The nitrite reductase small subunit NirD from Microbulbifer poses a problem of mixed chemistry. At this site, strands and loops set acidic side chains beside aromatic and aliphatic ones, so a binder has to cover greasy surface while compensating any polar groups it takes out of water.

Target sequence: MSEVAITRAEWLQVCKRSDLVANSGVCALVGDRQIALFFLPDQEPQLYAIDNWDPIANAGVIGRGIVAEIDGELTVASPLYKQHYRLTDGQCLEEEDIKLDSFPVAFEGDDVLIQVDQ

Starting nanobody (VHH): EVQLVESGGGLVQPGGSLTLSCAASGSDFNRYRMAWYRQAPGKKRELVAEISLRDRTNYMDSVKGRFTISRDNAKNSVYLQMNSLRAEDTAVYYCAARNAQRPDDEFDHWGQGTLVTVSS

Backbone model:
Amino acid sequence: MSEVAITRAEWLQVCKRSDLVANSGVCALVGDRQIALFFLPDQEPQLYAIDNWDPIANAGVIGRGIVAEIDGELTVASPLYKQHYRLTDGQCLEEEDIKLDSFPVAFEGDDVLIQVDQ
Amino acid sequence: EVQLVESGGGLVQPGGSLTLSCAASGSDFNRYRMAWYRQAPGKKRELVAEISLRDRTNYMDSVKGRFTISRDNAKNSVYLQMNSLRAEDTAVYYCAARNAQRPDDEFDHWGQGTLVTVSS
């Protein structure tokens, strides 16, 4: 019987609310990791975080992508090769084996927080 | 969705101490900001103490130095340690939560309350 490890997740401030752009992505640096944040004020939830690195394009460009709804799924279209990544979990819609890391996000006053250890 | 249950209230003499507990049910407890409110008869409900996701605390002036809020995410619990109790602390105490994944909404999840009576 294997023991399940309990990992403490920490909330880290990555930007201010005023740094977010409605219906668009911004990139934040957390340690050595670039994370794309998307603020969609008309959606529930309003805030999404996925890795900024696009493994298909081999470049950190996801935060520059365009948000689009594809078949009821909120996505970001990669600016280089136009594949779509689902904002909730990072799943590429065109390539089943490709999935970006996704991260919990939260507001605390004017601060935007991300949880890096789940 | 979080559900909150308070416990630990009771009758205590002035100068005494009580620890209130708030047990939360739900898989996302660590994403909630937590607070204690109180309401004395005939008065408006007032914020007593709050604790952020990053464990930053804030207290109403009349309880600073006497009350301590804390949280234990492993146990899905929030506590209010109340020391040097005064008659003016008599109230129903409520645990409250708000989902921090939404911007700056009011506390919208509430327990049923636990009565604290400070009387000689």
């Amino acid at each position: 019987m294997s023991e399940v490890a309990i990992t403490r997740a920490e909330w880290l401030q990555v930007c201010k609310r005023s740094d977010l752009v409605a219906n668009s992505g911004v990139c934040a640096l957390v340690g050595d990791r670039q994370i794309a944040l998307f603020f969609l004020p008309d959606q529930e939830p309003q805030l999404y975080a996925i890795d900024n690195w696009d493994p298909i394009a081999n470049a950190g460009v996801i935060g520059r992508g365009i948000v689009a709804e594809i078949d009821g799924e909120l996505t970001v279209a990669s600016p280089l090769y136009k594949q779509h990544y689902r904002l909730t979990d990072g799943q590429c819609l065109e390539e089943e084996d490709i999935k970006l890391d996704s991260f919990p996000v939260a507001f605390e006053g004017d601060d935007v927080l991300i949880q890096v250890d789940q | 969705e979080v559900q909150l249950v308070e416990s630990g209230g009771g009758l205590v003499q002035p100068g005494g101490s009580l620890t209130l507990s708030c047990a939360a049910s739900g898989s996302d407890f660590n994403r909630y900001r937590m607070a204690w409110y109180r309401q004395a008869p005939g008065k408006k409900r007032e914020l007593v103490a709050e604790i952020s996701l990053r464990d930053r605390t804030n207290y109403m002036d009349s309880v600073k130095g006497r009350f301590t809020i804390s949280r234990d995410n492993a146990k899905n619990s929030v506590y209010l340690q109340m020391n040097s109790l005064r008659a003016e602390d008599t109230a129903v105490y409520y645990c409250a939560a708000r989902n921090a994944q939404r911007p700056d909404d009011e506390f919208d999840h509430w327990g049923q309350g636990t009565l604290v009576t400070v009387s000689s």

Numbering runs sequentially along each chain and follows no antibody scheme. All structures and binding effects here were computed, and would need confirming by experiment.

## Mutant 1: N30G

N30G, in CDR1, ranked about level with the start, which remained the running best. The binder's Asn30 had made a backbone hydrogen bond to the target's Trp11, whereas glycine only grazed that residue. The contact apparently counted for little here.

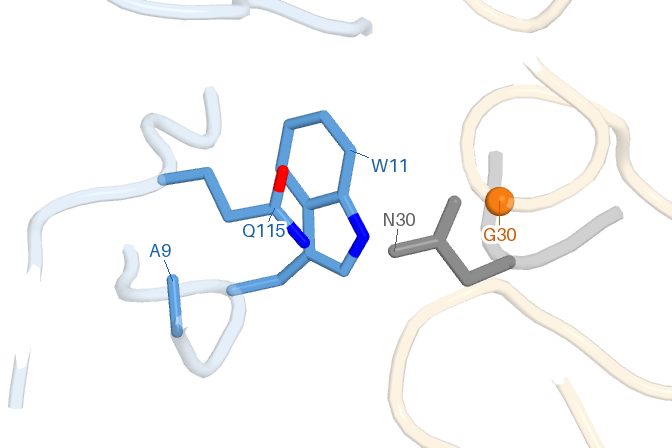
N30G beside target Trp11 and Gln115, with the old side chain gray, the new residue orange and the target blue. Only one of the repeated predictions is pictured each time, with dashes for its possible hydrogen bonds; the text follows the consensus of the predictions, so the two can differ.

## Mutant 2: L53F

L53F, in CDR2, was predicted to bind far worse. Leucine had rested against the target's Trp11 and Leu113, its backbone hydrogen-bonded to Glu108. The mutant could not be placed reliably, so crowding by the larger ring was only a plausible explanation.

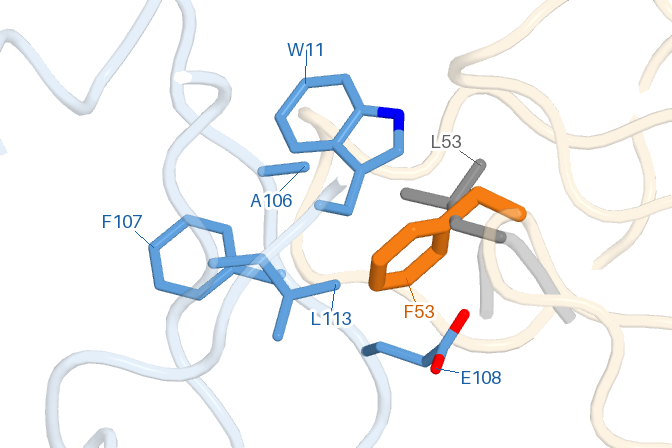
L53F laid onto the earlier design's pose, near target Trp11, Glu108 and Leu113.

## Mutant 3: R54H

Next door, R54H ranked far lower than the start. Arginine had formed salt bridges with the target's Glu108 and Asp111, hydrogen-bonded to Gln13 and leaned on Leu113. No dependable pose emerged, but a short, mostly neutral histidine would be unlikely to engage both carboxylates.

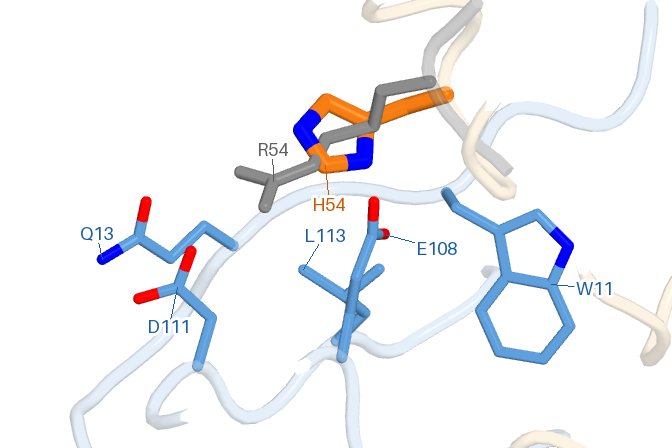
R54H with target Gln13, Glu108, Asp111 and Leu113.

## Mutant 4: R102Y

The predicted effect of R102Y, in CDR3, was large and positive, and it became the running best. Arginine's salt bridge with the target's Glu44 gave way to a hydrogen bond and packing against the same residue, while the binder's Pro103 lost contact with target Gln46. The ring probably gained more by covering this loop than the charge pair had provided.

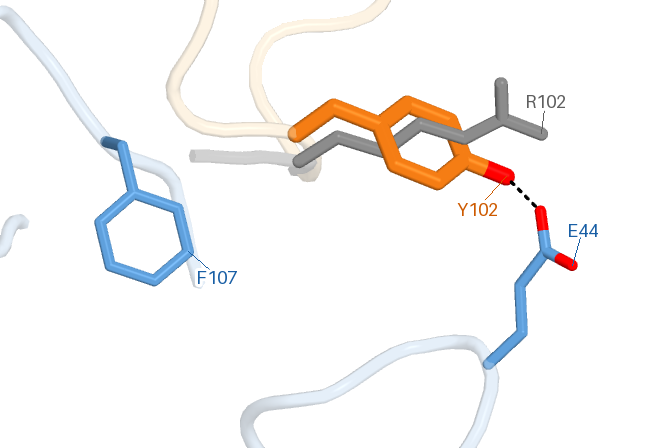
R102Y with target Glu44 and Phe107.

## Mutant 5: Y102D

With Y102D, the nanobody was expected to be a weaker binder, so tyrosine stayed. Aspartate hydrogen-bonded to the backbone of target Gln46, and its CDR3 neighbours gained contacts. However, it gave up the ring's packing and put a negative charge near target Glu44, which likely outweighed those gains.

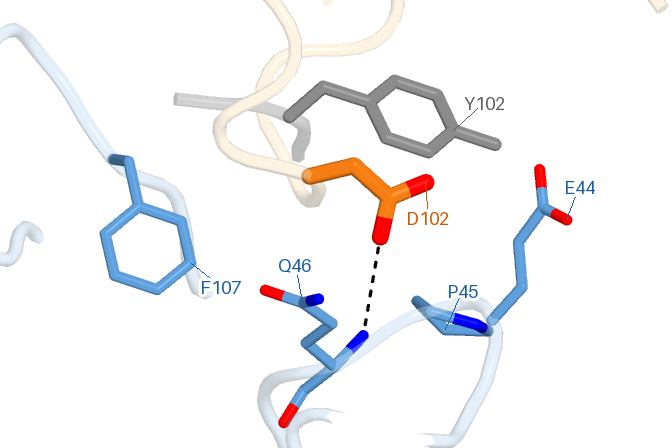
Y102D with target Glu44, Pro45 and Gln46.

## Mutant 6: L53A

Back in CDR2, L53A ranked far below the running best. Its binding geometry was uncertain, but a methyl group presumably could not replace leucine's hydrophobic contact with the target's Trp11 and Leu113.

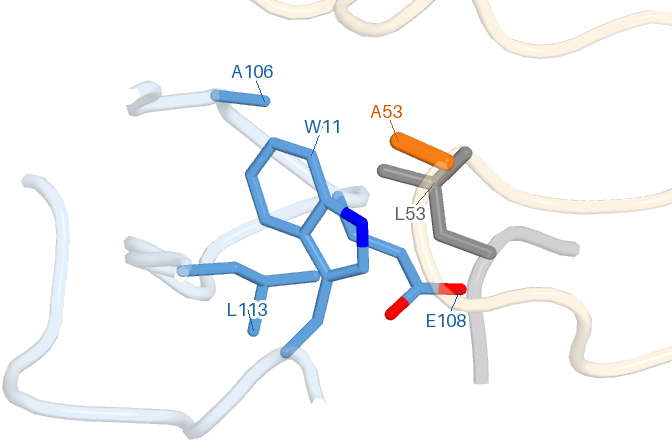
L53A with target Trp11, Glu108 and Leu113.

## Mutant 7: R54K

R54K was predicted to bind much worse. Lysine kept the backbone hydrogen bond to target Glu108 and still lay against Glu108 and Leu113, but both salt bridges vanished, along with the packing on Asp111. Positive charge alone seemed insufficient: bridging the two acids probably required arginine's reach and broad guanidinium group.

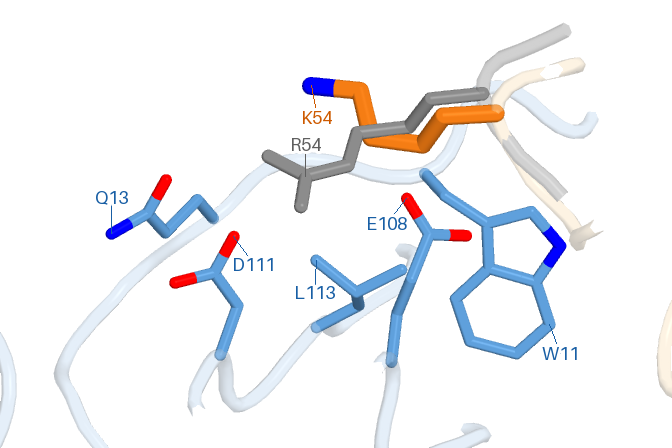
R54K with target Glu108, Asp111 and Leu113.

## Mutant 8: L53V/P103I

L53V/P103I, spanning CDR2 and CDR3, had a negative predicted effect. Valine still touched target Trp11 but lost Leu113 and the backbone bond to Glu108. Isoleucine kept proline's contacts with target Arg17 and Phe107, adding Phe39 and a backbone bond to Gln46. The losses pointed to valine, although neither edit was tested alone.

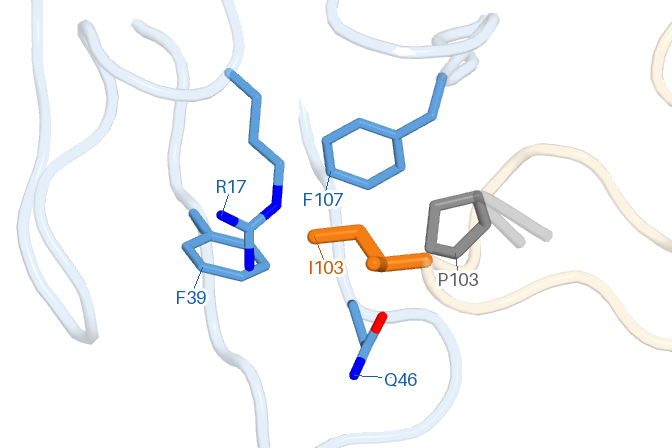
P103I with target Arg17, Phe39, Gln46 and Phe107.

## Mutant 9: P103T

P103T ranked higher and joined R102Y in the running best. Threonine retained the packing on target Arg17 and Phe107, reached Phe39, and hydrogen-bonded to Arg17 and Gln46. Nearby, the binder's Gln101 gained bonds to the backbone of target Gln46 and Leu47, though Tyr102 lost its bond to target Glu44. Replacing proline frees an amide and relaxes the backbone, which may have let CDR3 settle closer.

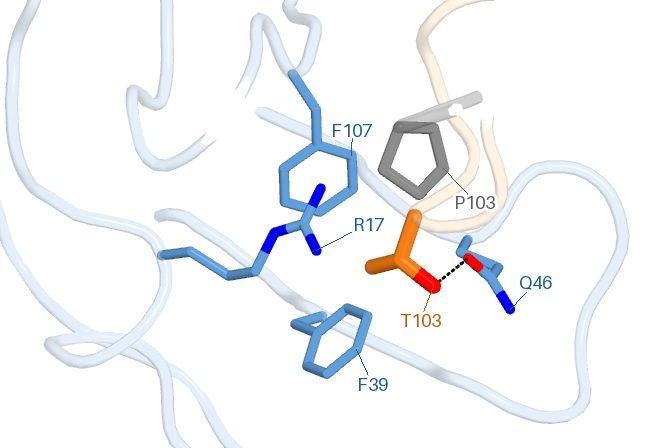
P103T with target Arg17, Phe39, Gln46 and Phe107.

## Mutant 10: L53F

On this new background, L53F was again expected to be a far weaker binder. This time there was a pose to inspect: the ring met target Trp11, Ala106 and Glu108 but lost Leu113, and binder residues 53 and 54 both lost their backbone bonds to Glu108. The extra bulk seemed to unseat CDR2.

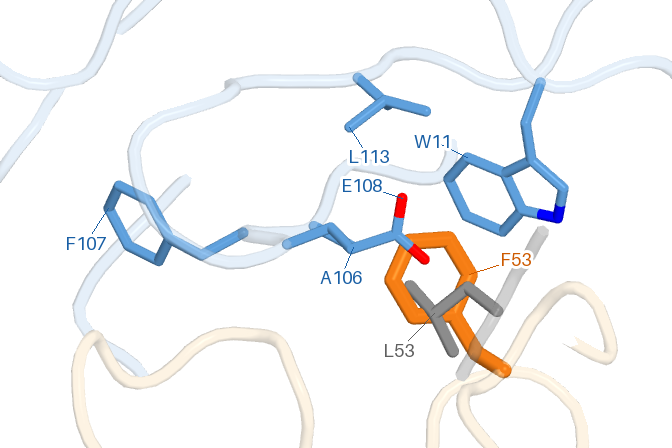
L53F with target Trp11, Ala106, Glu108 and Leu113.

## Mutant 11: A100L

The predicted effect of A100L, in CDR3, was strongly negative. Leucine preserved alanine's main-chain hydrogen bond with target Phe107 but added no contact. Meanwhile, target Glu108 lost its backbone bond and packing from binder Arg54, and its salt bridge with binder Arg56. Accommodating leucine may have shifted the nanobody at CDR2's expense.

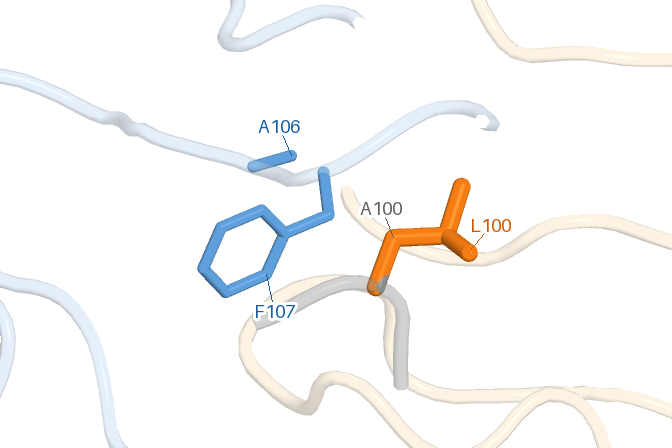
A100L with target Ala106 and Phe107.

## Mutant 12: S52R/Q101L

S52R/Q101L ranked far lower. In CDR2, Ser52 had hydrogen-bonded to target Glu108, while in CDR3, Gln101 had lain against target Pro45 and bonded to the backbone of Gln46 and Leu47. Either set of contacts could have suffered, but with two edits and no trustworthy pose, the cause remained open.

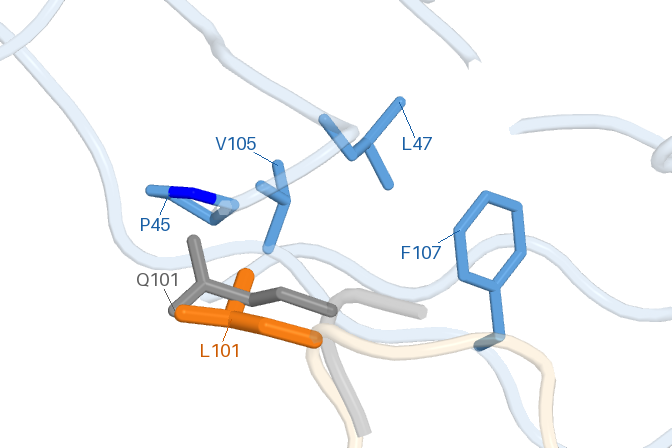
Q101L with target Pro45, Leu47 and Val105.

## Mutant 13: F107Y

F107Y, in the nanobody's own CDR3, was predicted to bind far worse. Neither ring made lasting contact with the target, so the contacts did not explain the result. An effect on the loop's shape was one possibility.

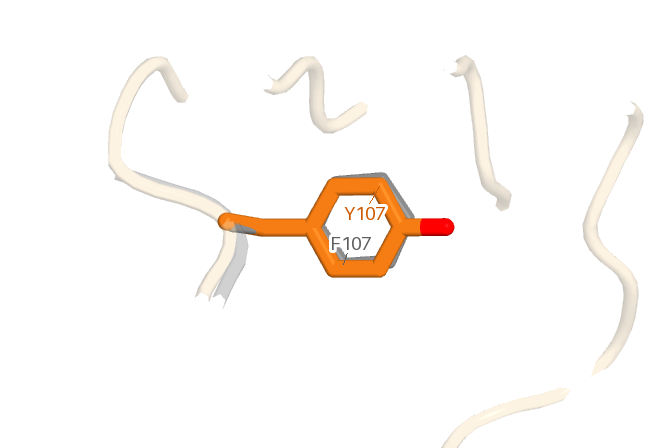
The binder's F107Y edit, with no target residue close enough to draw.

## Mutant 14: F29I/R31I

The CDR1 pair F29I/R31I was predicted to bind better and was carried forward. Position 29 had no persistent target contact before or after, while Ile31 kept arginine's contact with target Trp11 and let go of Pro104. The binder's Gln101 switched a hydrogen bond from the backbone of target Leu47 to that of Val105, and Thr103 lost one to target Gln46. A compact hydrophobic residue may have suited the tryptophan, but neither edit could be credited separately.

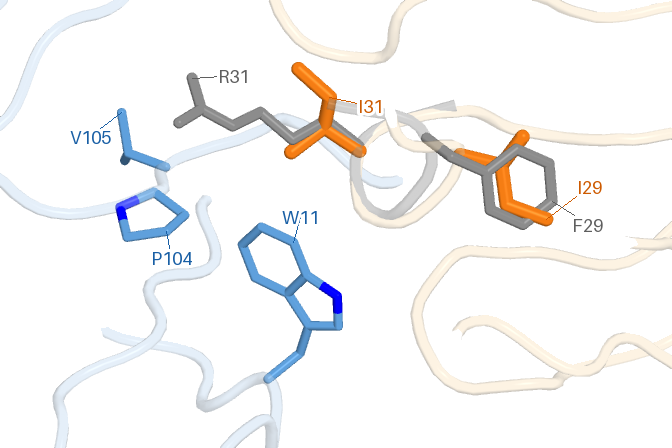
F29I/R31I with target Trp11, Pro104 and Val105.

## Mutant 15: Q101Y

Q101Y ranked much lower than the running best. Tyrosine lay against target Pro45 and Pro104 but forfeited glutamine's hydrogen bonds to Gln46 and Val105. The binder's Ala100 also lost its main-chain bond with target Phe107. Added packing apparently could not replace the bonds holding CDR3 to the target's backbone.

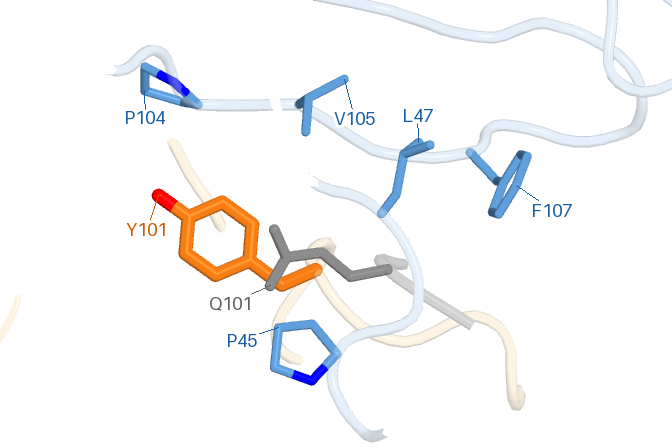
Q101Y with target Pro45, Pro104, Val105 and Phe107.

## Mutant 16: N30Q/Y102L

N30Q/Y102L had a large negative predicted effect. In CDR1, Gln30 still engaged target Trp11 and Gln115. In CDR3, Leu102 kept tyrosine's contacts with target Glu44 and Gln46 but lost Pro45. Thinner coverage of that loop was a possible cause, though the two edits were not separated.

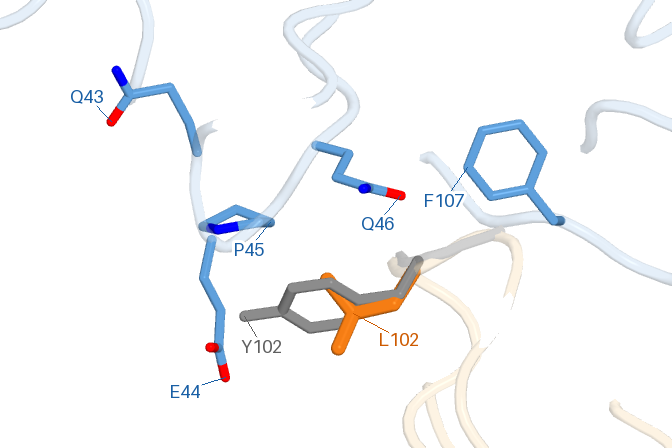
Y102L with target Glu44, Pro45 and Gln46.

## What the predictions favored

The best design overall was mutant 14, carrying F29I/R31I/R102Y/P103T. It ranked far higher than the start, and its interface was predicted with confidence.

Final sequence: EVQLVESGGGLVQPGGSLTLSCAASGSDINIYRMAWYRQAPGKKRELVAEISLRDRTNYMDSVKGRFTISRDNAKNSVYLQMNSLRAEDTAVYYCAARNAQYTDDEFDHWGQGTLVTVSS

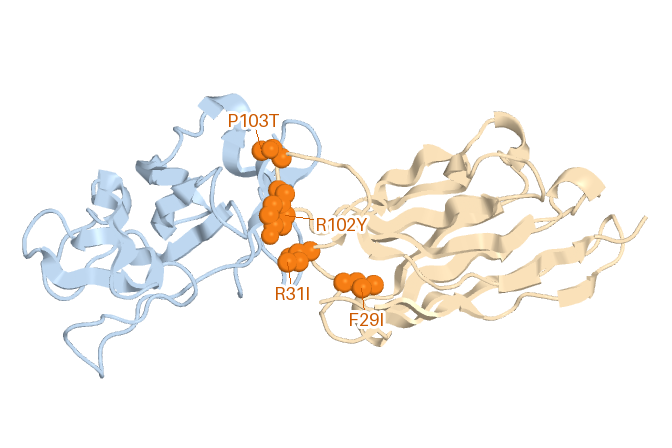
The final complex, with the target pale blue, the binder pale orange and the side chains that differ from the start as orange spheres.

In CDR2, the predictions favored a close match of shape and charge: leucine at 53 against the target's Trp11 and Leu113, and arginine at 54 across its Glu108 and Asp111. The binder's Ser52 and Arg56 also engaged that glutamate. Every mutant with a smaller or aromatic residue at 53, or with histidine or lysine at 54, ranked lower.

In CDR3, they favored a small alanine at 100 and a hydrogen-bonding glutamine at 101 along the target's backbone. Tyrosine at 102 covered the target loop from Glu44 to Gln46, and threonine at 103 met its Arg17, Phe39 and Phe107. In CDR1, isoleucines at 29 and 31 were preferred as a pair, while position 30 tolerated glycine in the starting design. The predictions argued against extra bulk at 100, an aromatic ring at 101, an acid facing target Glu44, and tyrosine at the binder's own position 107, even though it made no steady contact with the target.